Designing a nanobody against a DUF3293 domain

A phenylalanine projects from a helix of the target, a DUF3293 domain-containing protein from Burkholderiaceae, and the starting nanobody gathers several side chains around its ring. Every structure and binding effect described here is computed, not measured.

Target sequence: MDIRTKYEKLYKAATYKIHSVPPIPLKIDERNPELVKLMKKHQLKNAAIITPCNPGSCKMPMDYNERRIEFFKEILEQRKYFYLPADNCDKETGHWHEPSFWITDIRLPEAKQLAIDFGQNAFVYTTSYAAPRLIWLIKEKR

Starting nanobody: EVQLVESGGGLVQAGGSLRLSCVASGITVSTRIMAWYRQPPGNERDWVATIYQDITIYADSVKGRFTVSRDNAKNTLYLQMNSLEPEDTATYYCWDFARVIWGQGTLVTVSS

The predicted pose of the binder on its target:
Amino acid sequence: MDIRTKYEKLYKAATYKIHSVPPIPLKIDERNPELVKLMKKHQLKNAAIITPCNPGSCKMPMDYNERRIEFFKEILEQRKYFYLPADNCDKETGHWHEPSFWITDIRLPEAKQLAIDFGQNAFVYTTSYAAPRLIWLIKEKR
Amino acid sequence: EVQLVESGGGLVQAGGSLRLSCVASGITVSTRIMAWYRQPPGNERDWVATIYQDITIYADSVKGRFTVSRDNAKNTLYLQMNSLEPEDTATYYCWDFARVIWGQGTLVTVSS
């Protein structure tokens, strides 16, 4: 079973919350008027939600993920990205809660590379003109 | 296939120095987020240092004594360890942030 087939339903079912004021909960493939409004107000066209935690969807001890979070923030700051805290959770099962970051003014190739560098299977791409969508970094095998 | 092979461990007296190597294949060390971890005997794995491009960070316990570097031509990550203390005794591992695979490690023993 390839990784995409194993996790796609879970990732699409999750809620991705941007910790703006007020917070904005997102669902994959569902247009979010509050996100569009926020992005247009600040003249943002492209952004991404990326987690530095749990590479390959392998749950890691908290101290391991804290080191990854700290280094992720250092990269974002050195590259001068604006970001807000975010998280994703599976409301239906409660098994999964994961810190992440909403990173603004990041183009798709750069977001892909950052997520690859942290060993992620996928991330959420958010634009002012379309619904949030999953971007897969591994190919589906059949 | 990605492989990480650590070497350079051995027995050294307190106050001494040692340089560890991690030779990589299947990845390019210069473009990856790479780290050193260590596992003291009978204990959990501890983070030592992380390097990515020109960014390097160190655990407080090794700051000023350990230096991470790399040789891109040899696709090799290094850990220079100076002023070694018995508490530095551990098996040392290199790690690619994109992977959950550990190498076999290299044992460093620091005698008092």

Numbering runs sequentially along each chain, not by an antibody scheme. Each candidate is made from, and compared with, the best design so far, called the reference. All replacements are in the binder.

Candidate 1. How do aspartate 54 to isoleucine, phenylalanine 97 to proline and alanine 98 to glycine affect recognition of the target? Result: Predicted recognition suffers, and the reference stays. In CDR3, Phe97 lies against target Arg68, Phe71 and Phe118, and its backbone hydrogen-bonds to Arg68. Proline removes the aromatic ring and constrains that backbone, a plausible cost, but the candidate has no reliable pose to check.

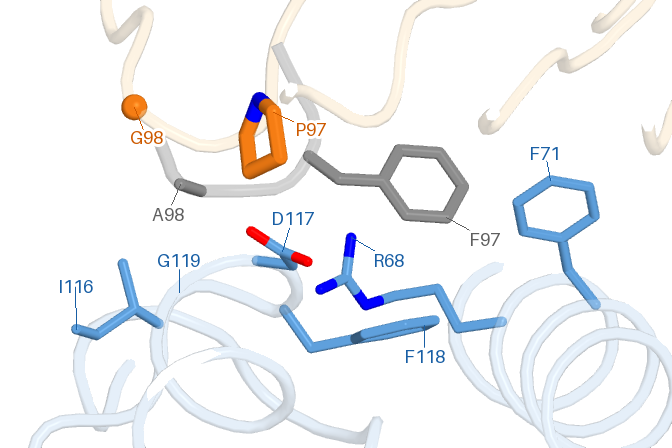
Phenylalanine 97 to proline and alanine 98 to glycine near target Arg68, Phe71 and Phe118, with old side chains gray, new ones orange and target residues blue. The close-ups each come from a single predicted structure, whose polar contacts are dashed; the discussion ignores those that don't recur across predictions.

Candidate 2. Do arginine 32 to glycine, isoleucine 33 to phenylalanine and valine 100 to leucine bring a gain in affinity? Result: No, predicted affinity falls, and none is kept. Ile33 in CDR1 fits against target Phe71, Asp117 and Phe118, while Val100 in CDR3 meets target Cys58 and Met60. Larger side chains may crowd either spot, though the new binding mode is uncertain.

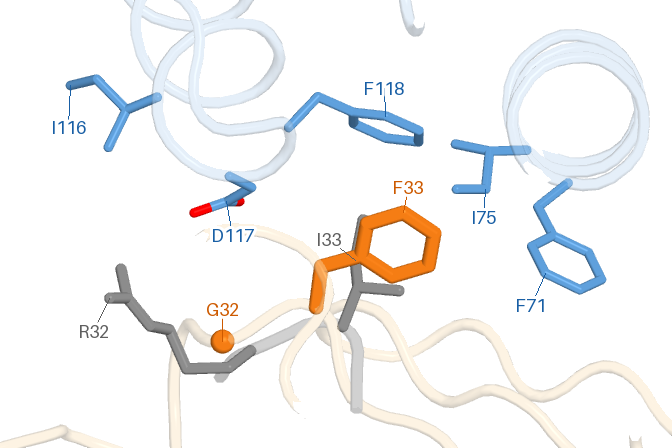
Isoleucine 33 to phenylalanine and arginine 32 to glycine, with target Phe71, Asp117 and Phe118.

Candidate 3. Which way does binding move with phenylalanine 97 to aspartate and arginine 99 to leucine? Result: Upward in the prediction, making this the reference. The pose shifts, and Asp97 forms a salt bridge with target Arg68 and hydrogen bonds with target Tyr64. These may offset the lost ring and other lost contacts, including binder Tyr37 on Tyr64. Position 99 has no steady contact either way, yet may contribute.

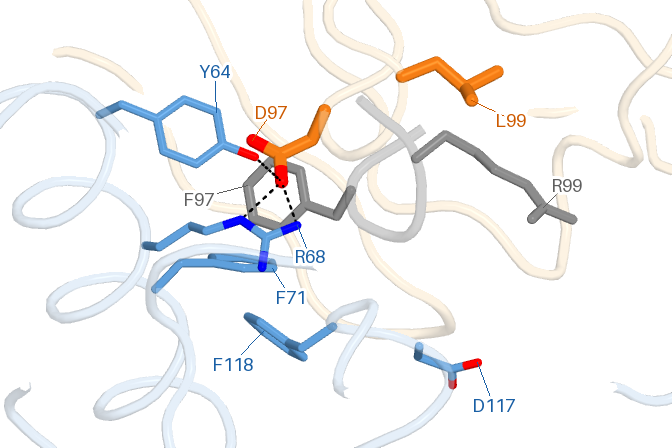
Phenylalanine 97 to aspartate and arginine 99 to leucine, with target Tyr64, Arg68 and Phe71.

Candidate 4. Would dropping the variant with threonine 56 to isoleucine and aspartate 97 to phenylalanine mean missing a better binder? Result: Yes, it is predicted to bind better and becomes the reference. Phe97 trades the salt bridge for its original contacts. Binder Ile33 and Tyr37 regain target Asp117 and Tyr64, respectively, and binder Trp95 reaches target Met60. Ile56 in CDR2 makes no lasting contact. Only Ile56 and Leu99 now differ from the start, which suggests that they help indirectly, alone or together.

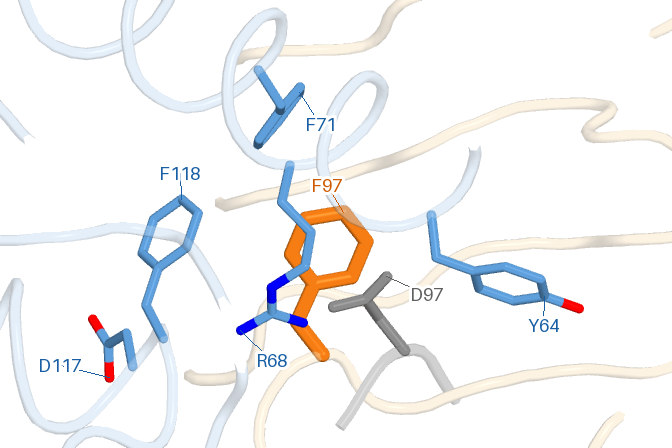
Aspartate 97 to phenylalanine, with target Tyr64, Arg68, Phe71 and Phe118.

Candidate 5. What do methionine 34 to isoleucine and valine 100 to asparagine do to recognition? Result: Modelled recognition improves, and both are carried forward. Asn100 touches target Pro55 and Met60, just as the reference's valine does, and position 34 stays off the target. Binder Trp95 gains packing on target Arg68, while binder Glu44 comes near the like-charged target Asp63. These mixed changes do not clearly explain the gain.

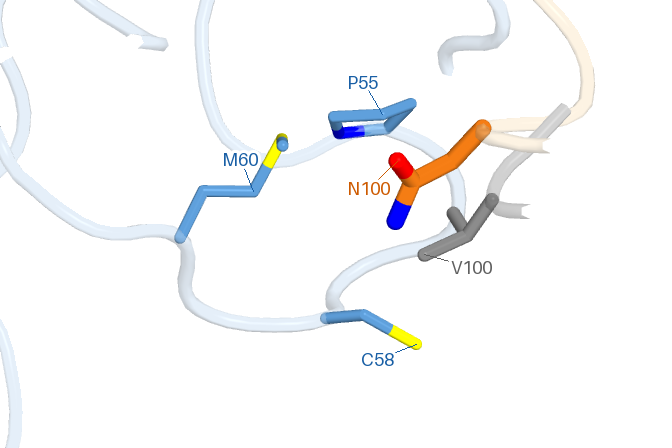
Valine 100 to asparagine, with target Pro55, Cys58 and Met60.

Candidate 6. Is affinity raised by tyrosine 52 to glycine with alanine 98 to histidine? Result: No, computed affinity drops sharply, so the reference stands. Tyr52 in CDR2 covers target Phe71, Ile75 and Asp117 and hydrogen-bonds to Asp117, and glycine has no side chain to do so. Histidine may also be too large where Ala98 skims target residues 116 to 119. No dependable pose emerges.

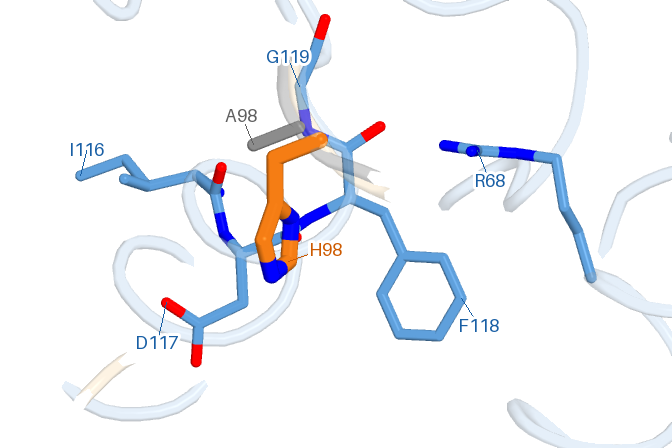
Alanine 98 to histidine, laid onto the earlier design's pose, with target Ile116, Asp117, Phe118 and Gly119.

Candidate 7. In which direction do phenylalanine 97 to arginine and alanine 98 to glycine shift binding? Result: Steeply downward in the model, and both are discarded. Arginine would put a positive charge beside target Arg68, where phenylalanine packs and aspartate can pair. Glycine may also loosen CDR3. Both ideas are inferences, since the binder cannot be placed with confidence.

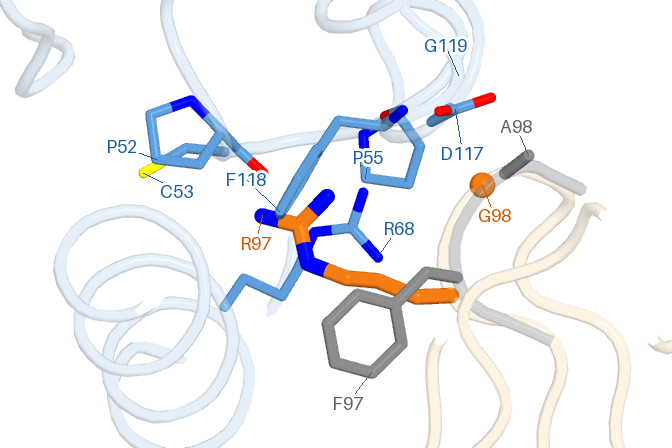
Phenylalanine 97 to arginine and alanine 98 to glycine, laid onto the earlier design's pose, with target Arg68, Asp117 and Phe118.

Candidate 8. Would leaving out isoleucine 51 to methionine with tyrosine 52 to threonine cost us a better binder? Result: No, predicted binding declines greatly, and the reference holds. Thr52 still meets target Phe71 but loses Ile75 and Asp117, hydrogen bond included. Binder Gln53 also loses its hydrogen bond to target Arg79. Position 51 only grazes Phe71 either way, so threonine's short reach is the likelier cause.

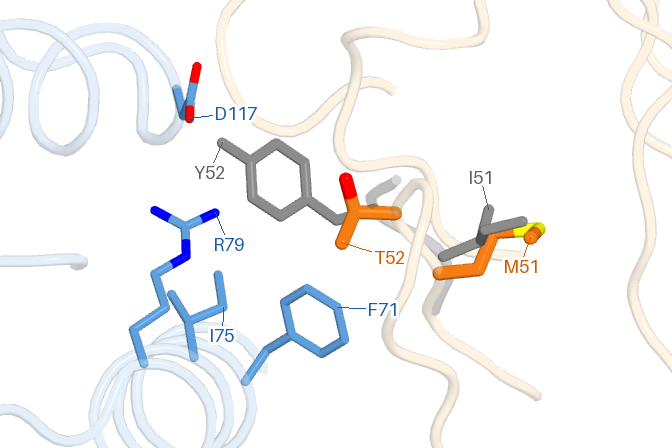
Tyrosine 52 to threonine and isoleucine 51 to methionine, with target Phe71, Ile75, Arg79 and Asp117.

Candidate 9. How does recognition respond to isoleucine 33 to tyrosine and asparagine 100 to tyrosine? Result: It is predicted to suffer badly, and neither is kept. One new ring must fit where Ile33 meets target Phe71 and Phe118, the other beside target Pro55 and Met60. Crowding at 33 would echo candidate 2, but no trustworthy pose supports it.

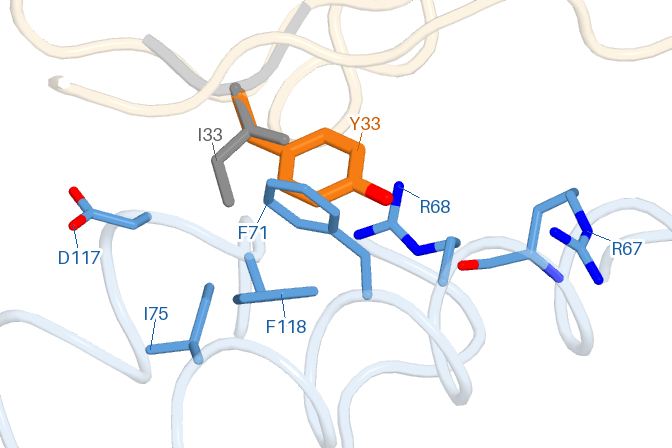
Isoleucine 33 to tyrosine, laid onto the earlier design's pose, with target Phe71, Asp117 and Phe118.

Candidate 10. Are threonine 28 to isoleucine, isoleucine 33 to valine and isoleucine 57 to lysine a gain-of-affinity combination? Result: Yes, predicted affinity improves, and all three enter the reference. Val33 keeps target Phe71 and Phe118 but lets go of Asp117, and binder Phe97 leaves Phe71. In CDR2, Lys57 lies against target Phe71 and Glu74, as isoleucine does. Its charge may suit Glu74, though no salt bridge appears. Position 28 has no steady contact, and the credit cannot be divided.

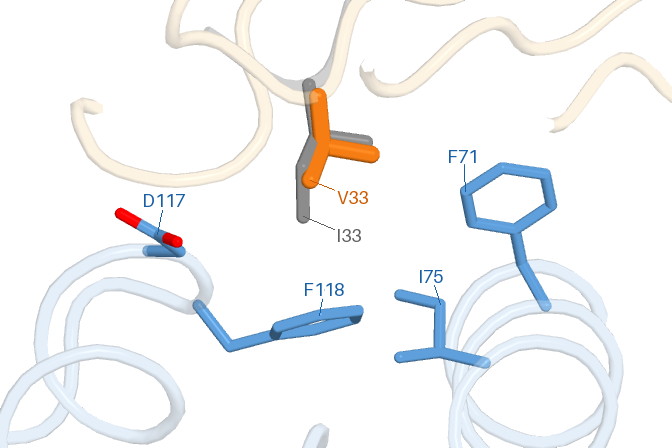
Isoleucine 33 to valine, with target Phe71, Asp117 and Phe118.

Candidate 11. Does binding move up or down with isoleucine 27 to phenylalanine and tyrosine 52 to tryptophan? Result: Downward by computation, leaving the reference in place. Trp52 keeps target Phe71, Ile75 and the hydrogen bond to Asp117, but swaps packing on Asp117 for Arg79. Binder Asp54 gains a salt bridge to Arg79, while position 27 loses a faint touch on target Glu140. The contacts do not readily explain the decline.

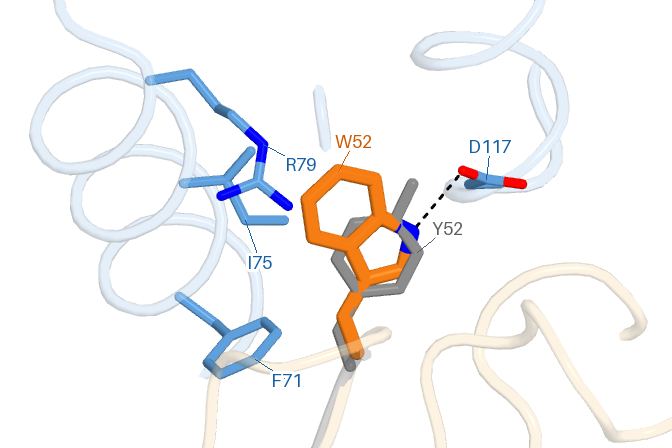
Tyrosine 52 to tryptophan, with target Phe71, Ile75, Arg79 and Asp117.

Candidate 12. If we skip threonine 31 to lysine with arginine 32 to histidine, do we miss a better binder? Result: No, it is predicted to bind about the same, so the reference remains. In CDR1, Lys31 merely brushes target Asp117, like the threonine. His32 gives up the arginine's salt bridge to target Glu140, which suggests that this bridge is dispensable.

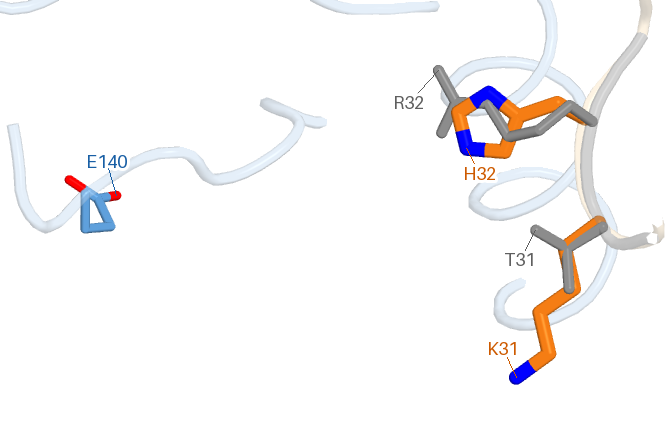
Threonine 31 to lysine and arginine 32 to histidine, with target Glu140.

Candidate 13. What effect do valine 33 to tryptophan and phenylalanine 97 to tryptophan have on recognition? Result: Modelled recognition is far poorer, and both are set aside. Val33 and Phe97 both rest on target Phe118, so two tryptophans may compete for the same space. The model yields no convincing arrangement.

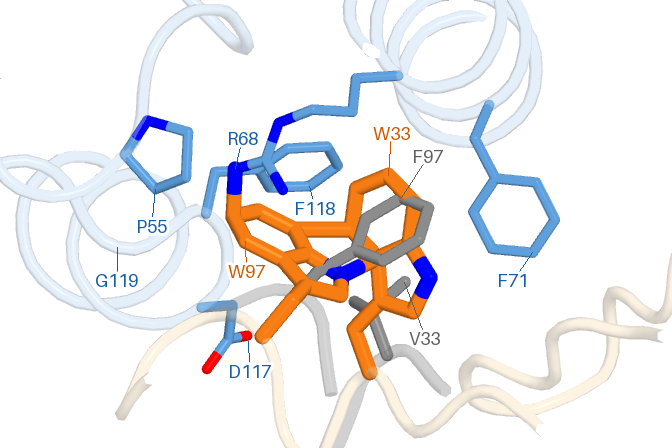
Phenylalanine 97 to tryptophan and valine 33 to tryptophan, with target Arg68, Phe71 and Phe118.

Candidate 14. Do threonine 50 to tryptophan and isoleucine 55 to leucine increase affinity? Result: No, predicted affinity is much lower, and the reference is unchanged. In CDR2, Thr50 sits against target Phe71, and Ile55 spans target Phe71, Ile75 and Gln78. Tryptophan's bulk is the more obvious suspect, but leucine is not tested alone and the pose is unresolved.

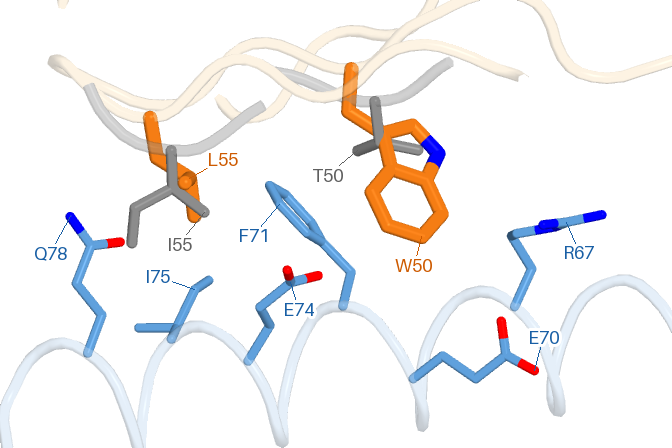
Isoleucine 55 to leucine and threonine 50 to tryptophan, with target Phe71, Ile75 and Gln78.

Candidate 15. What is the direction of any change with arginine 32 to asparagine and isoleucine 51 to leucine? Result: Downward, as predicted binding deteriorates, and neither is retained. Asn32 loses the bridge to target Glu140, but candidate 12 tolerates that loss. Leu51 grazes target Phe71 as before. The cause is unclear, though an effect on CDR2's shape is possible.

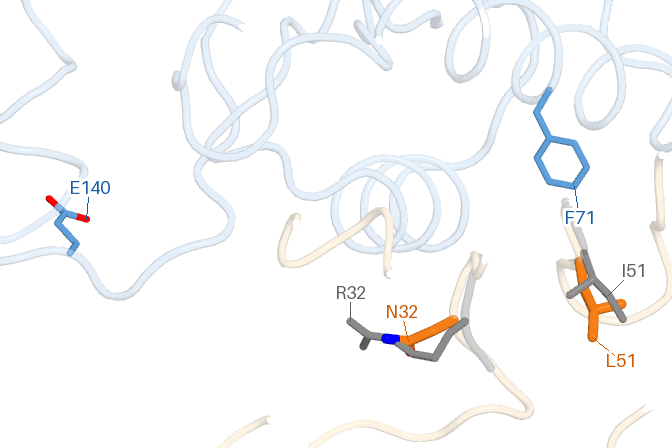
Isoleucine 51 to leucine and arginine 32 to asparagine, with target Phe71 and Glu140.

Candidate 16. Would omitting isoleucine 55 to tyrosine, lysine 57 to tyrosine and phenylalanine 97 to glutamine forfeit a better binder? Result: No, computed binding is far weaker, and the reference stays. Two rings replace flexible or compact side chains at target Phe71. Glutamine offers target Arg68 neither a ring nor a negative charge. With no settled pose, any of the three could be responsible.

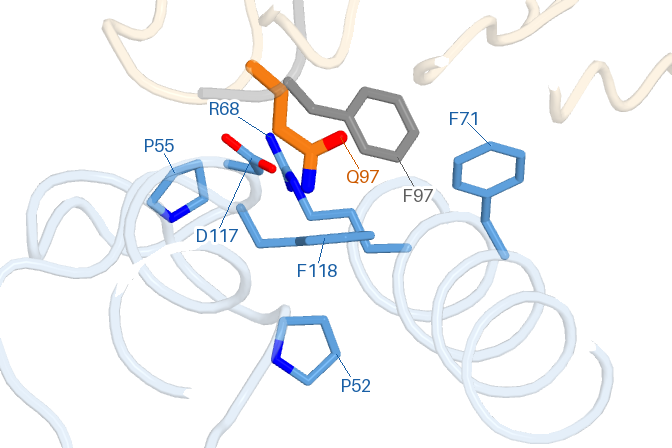
Phenylalanine 97 to glutamine, with target Arg68, Phe71 and Phe118.

Candidate 17. How is recognition affected by lysine 57 to serine and leucine 99 to lysine? Result: Predicted recognition falls steeply, and neither is adopted. Serine is probably too short to cover target Phe71 and Glu74, as both lysine and isoleucine do. Leu99 lightly touches target Glu140 and Arg142, and a positive charge there might be repelled by the latter. No firm pose separates these possibilities.

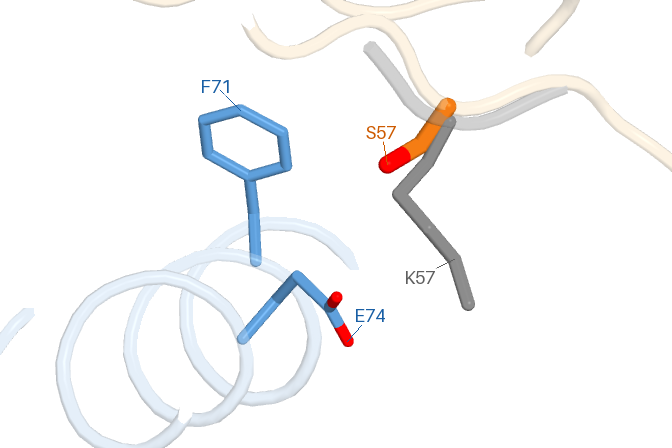
Lysine 57 to serine, laid onto the earlier design's pose, with target Phe71 and Glu74.

The best design overall is candidate 10, predicted to bind far better than the start, with a confidently modelled interface. It carries Ile28, Val33, Ile34, Ile56, Lys57, Leu99 and Asn100.

Final nanobody: EVQLVESGGGLVQAGGSLRLSCVASGIIVSTRVIAWYRQPPGNERDWVATIYQDIIKYADSVKGRFTVSRDNAKNTLYLQMNSLEPEDTATYYCWDFALNIWGQGTLVTVSS

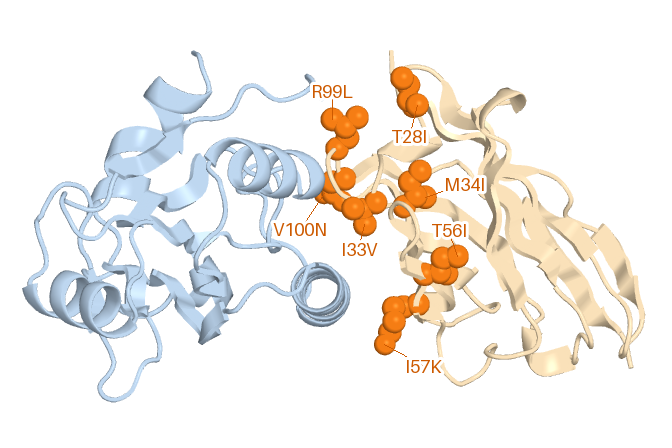
The final complex, with the target pale blue, the binder pale orange and side chains that differ from the start as orange spheres.

The predictions favor a binder that surrounds target Phe71 with closely fitting side chains: a small branched one at 33, threonine at 50, isoleucine at 55 and a chain at 57 long enough to pack on target Glu74. They favor tyrosine at 52, bridging target Phe71, Ile75 and Asp117. At 97 they favor phenylalanine against target Arg68 and Phe118, with aspartate an alternative in a shifted pose. Binder Tyr37, Trp95 and Trp102 cover target Tyr64, and binder Trp47 meets target Arg67.

The predictions disfavor designs with aromatic rings at 33 or 50, short side chains at 52 or 57, glycine at 98 or a positive charge at 97. Every candidate combines replacements, so these warnings remain inferences about the individual positions.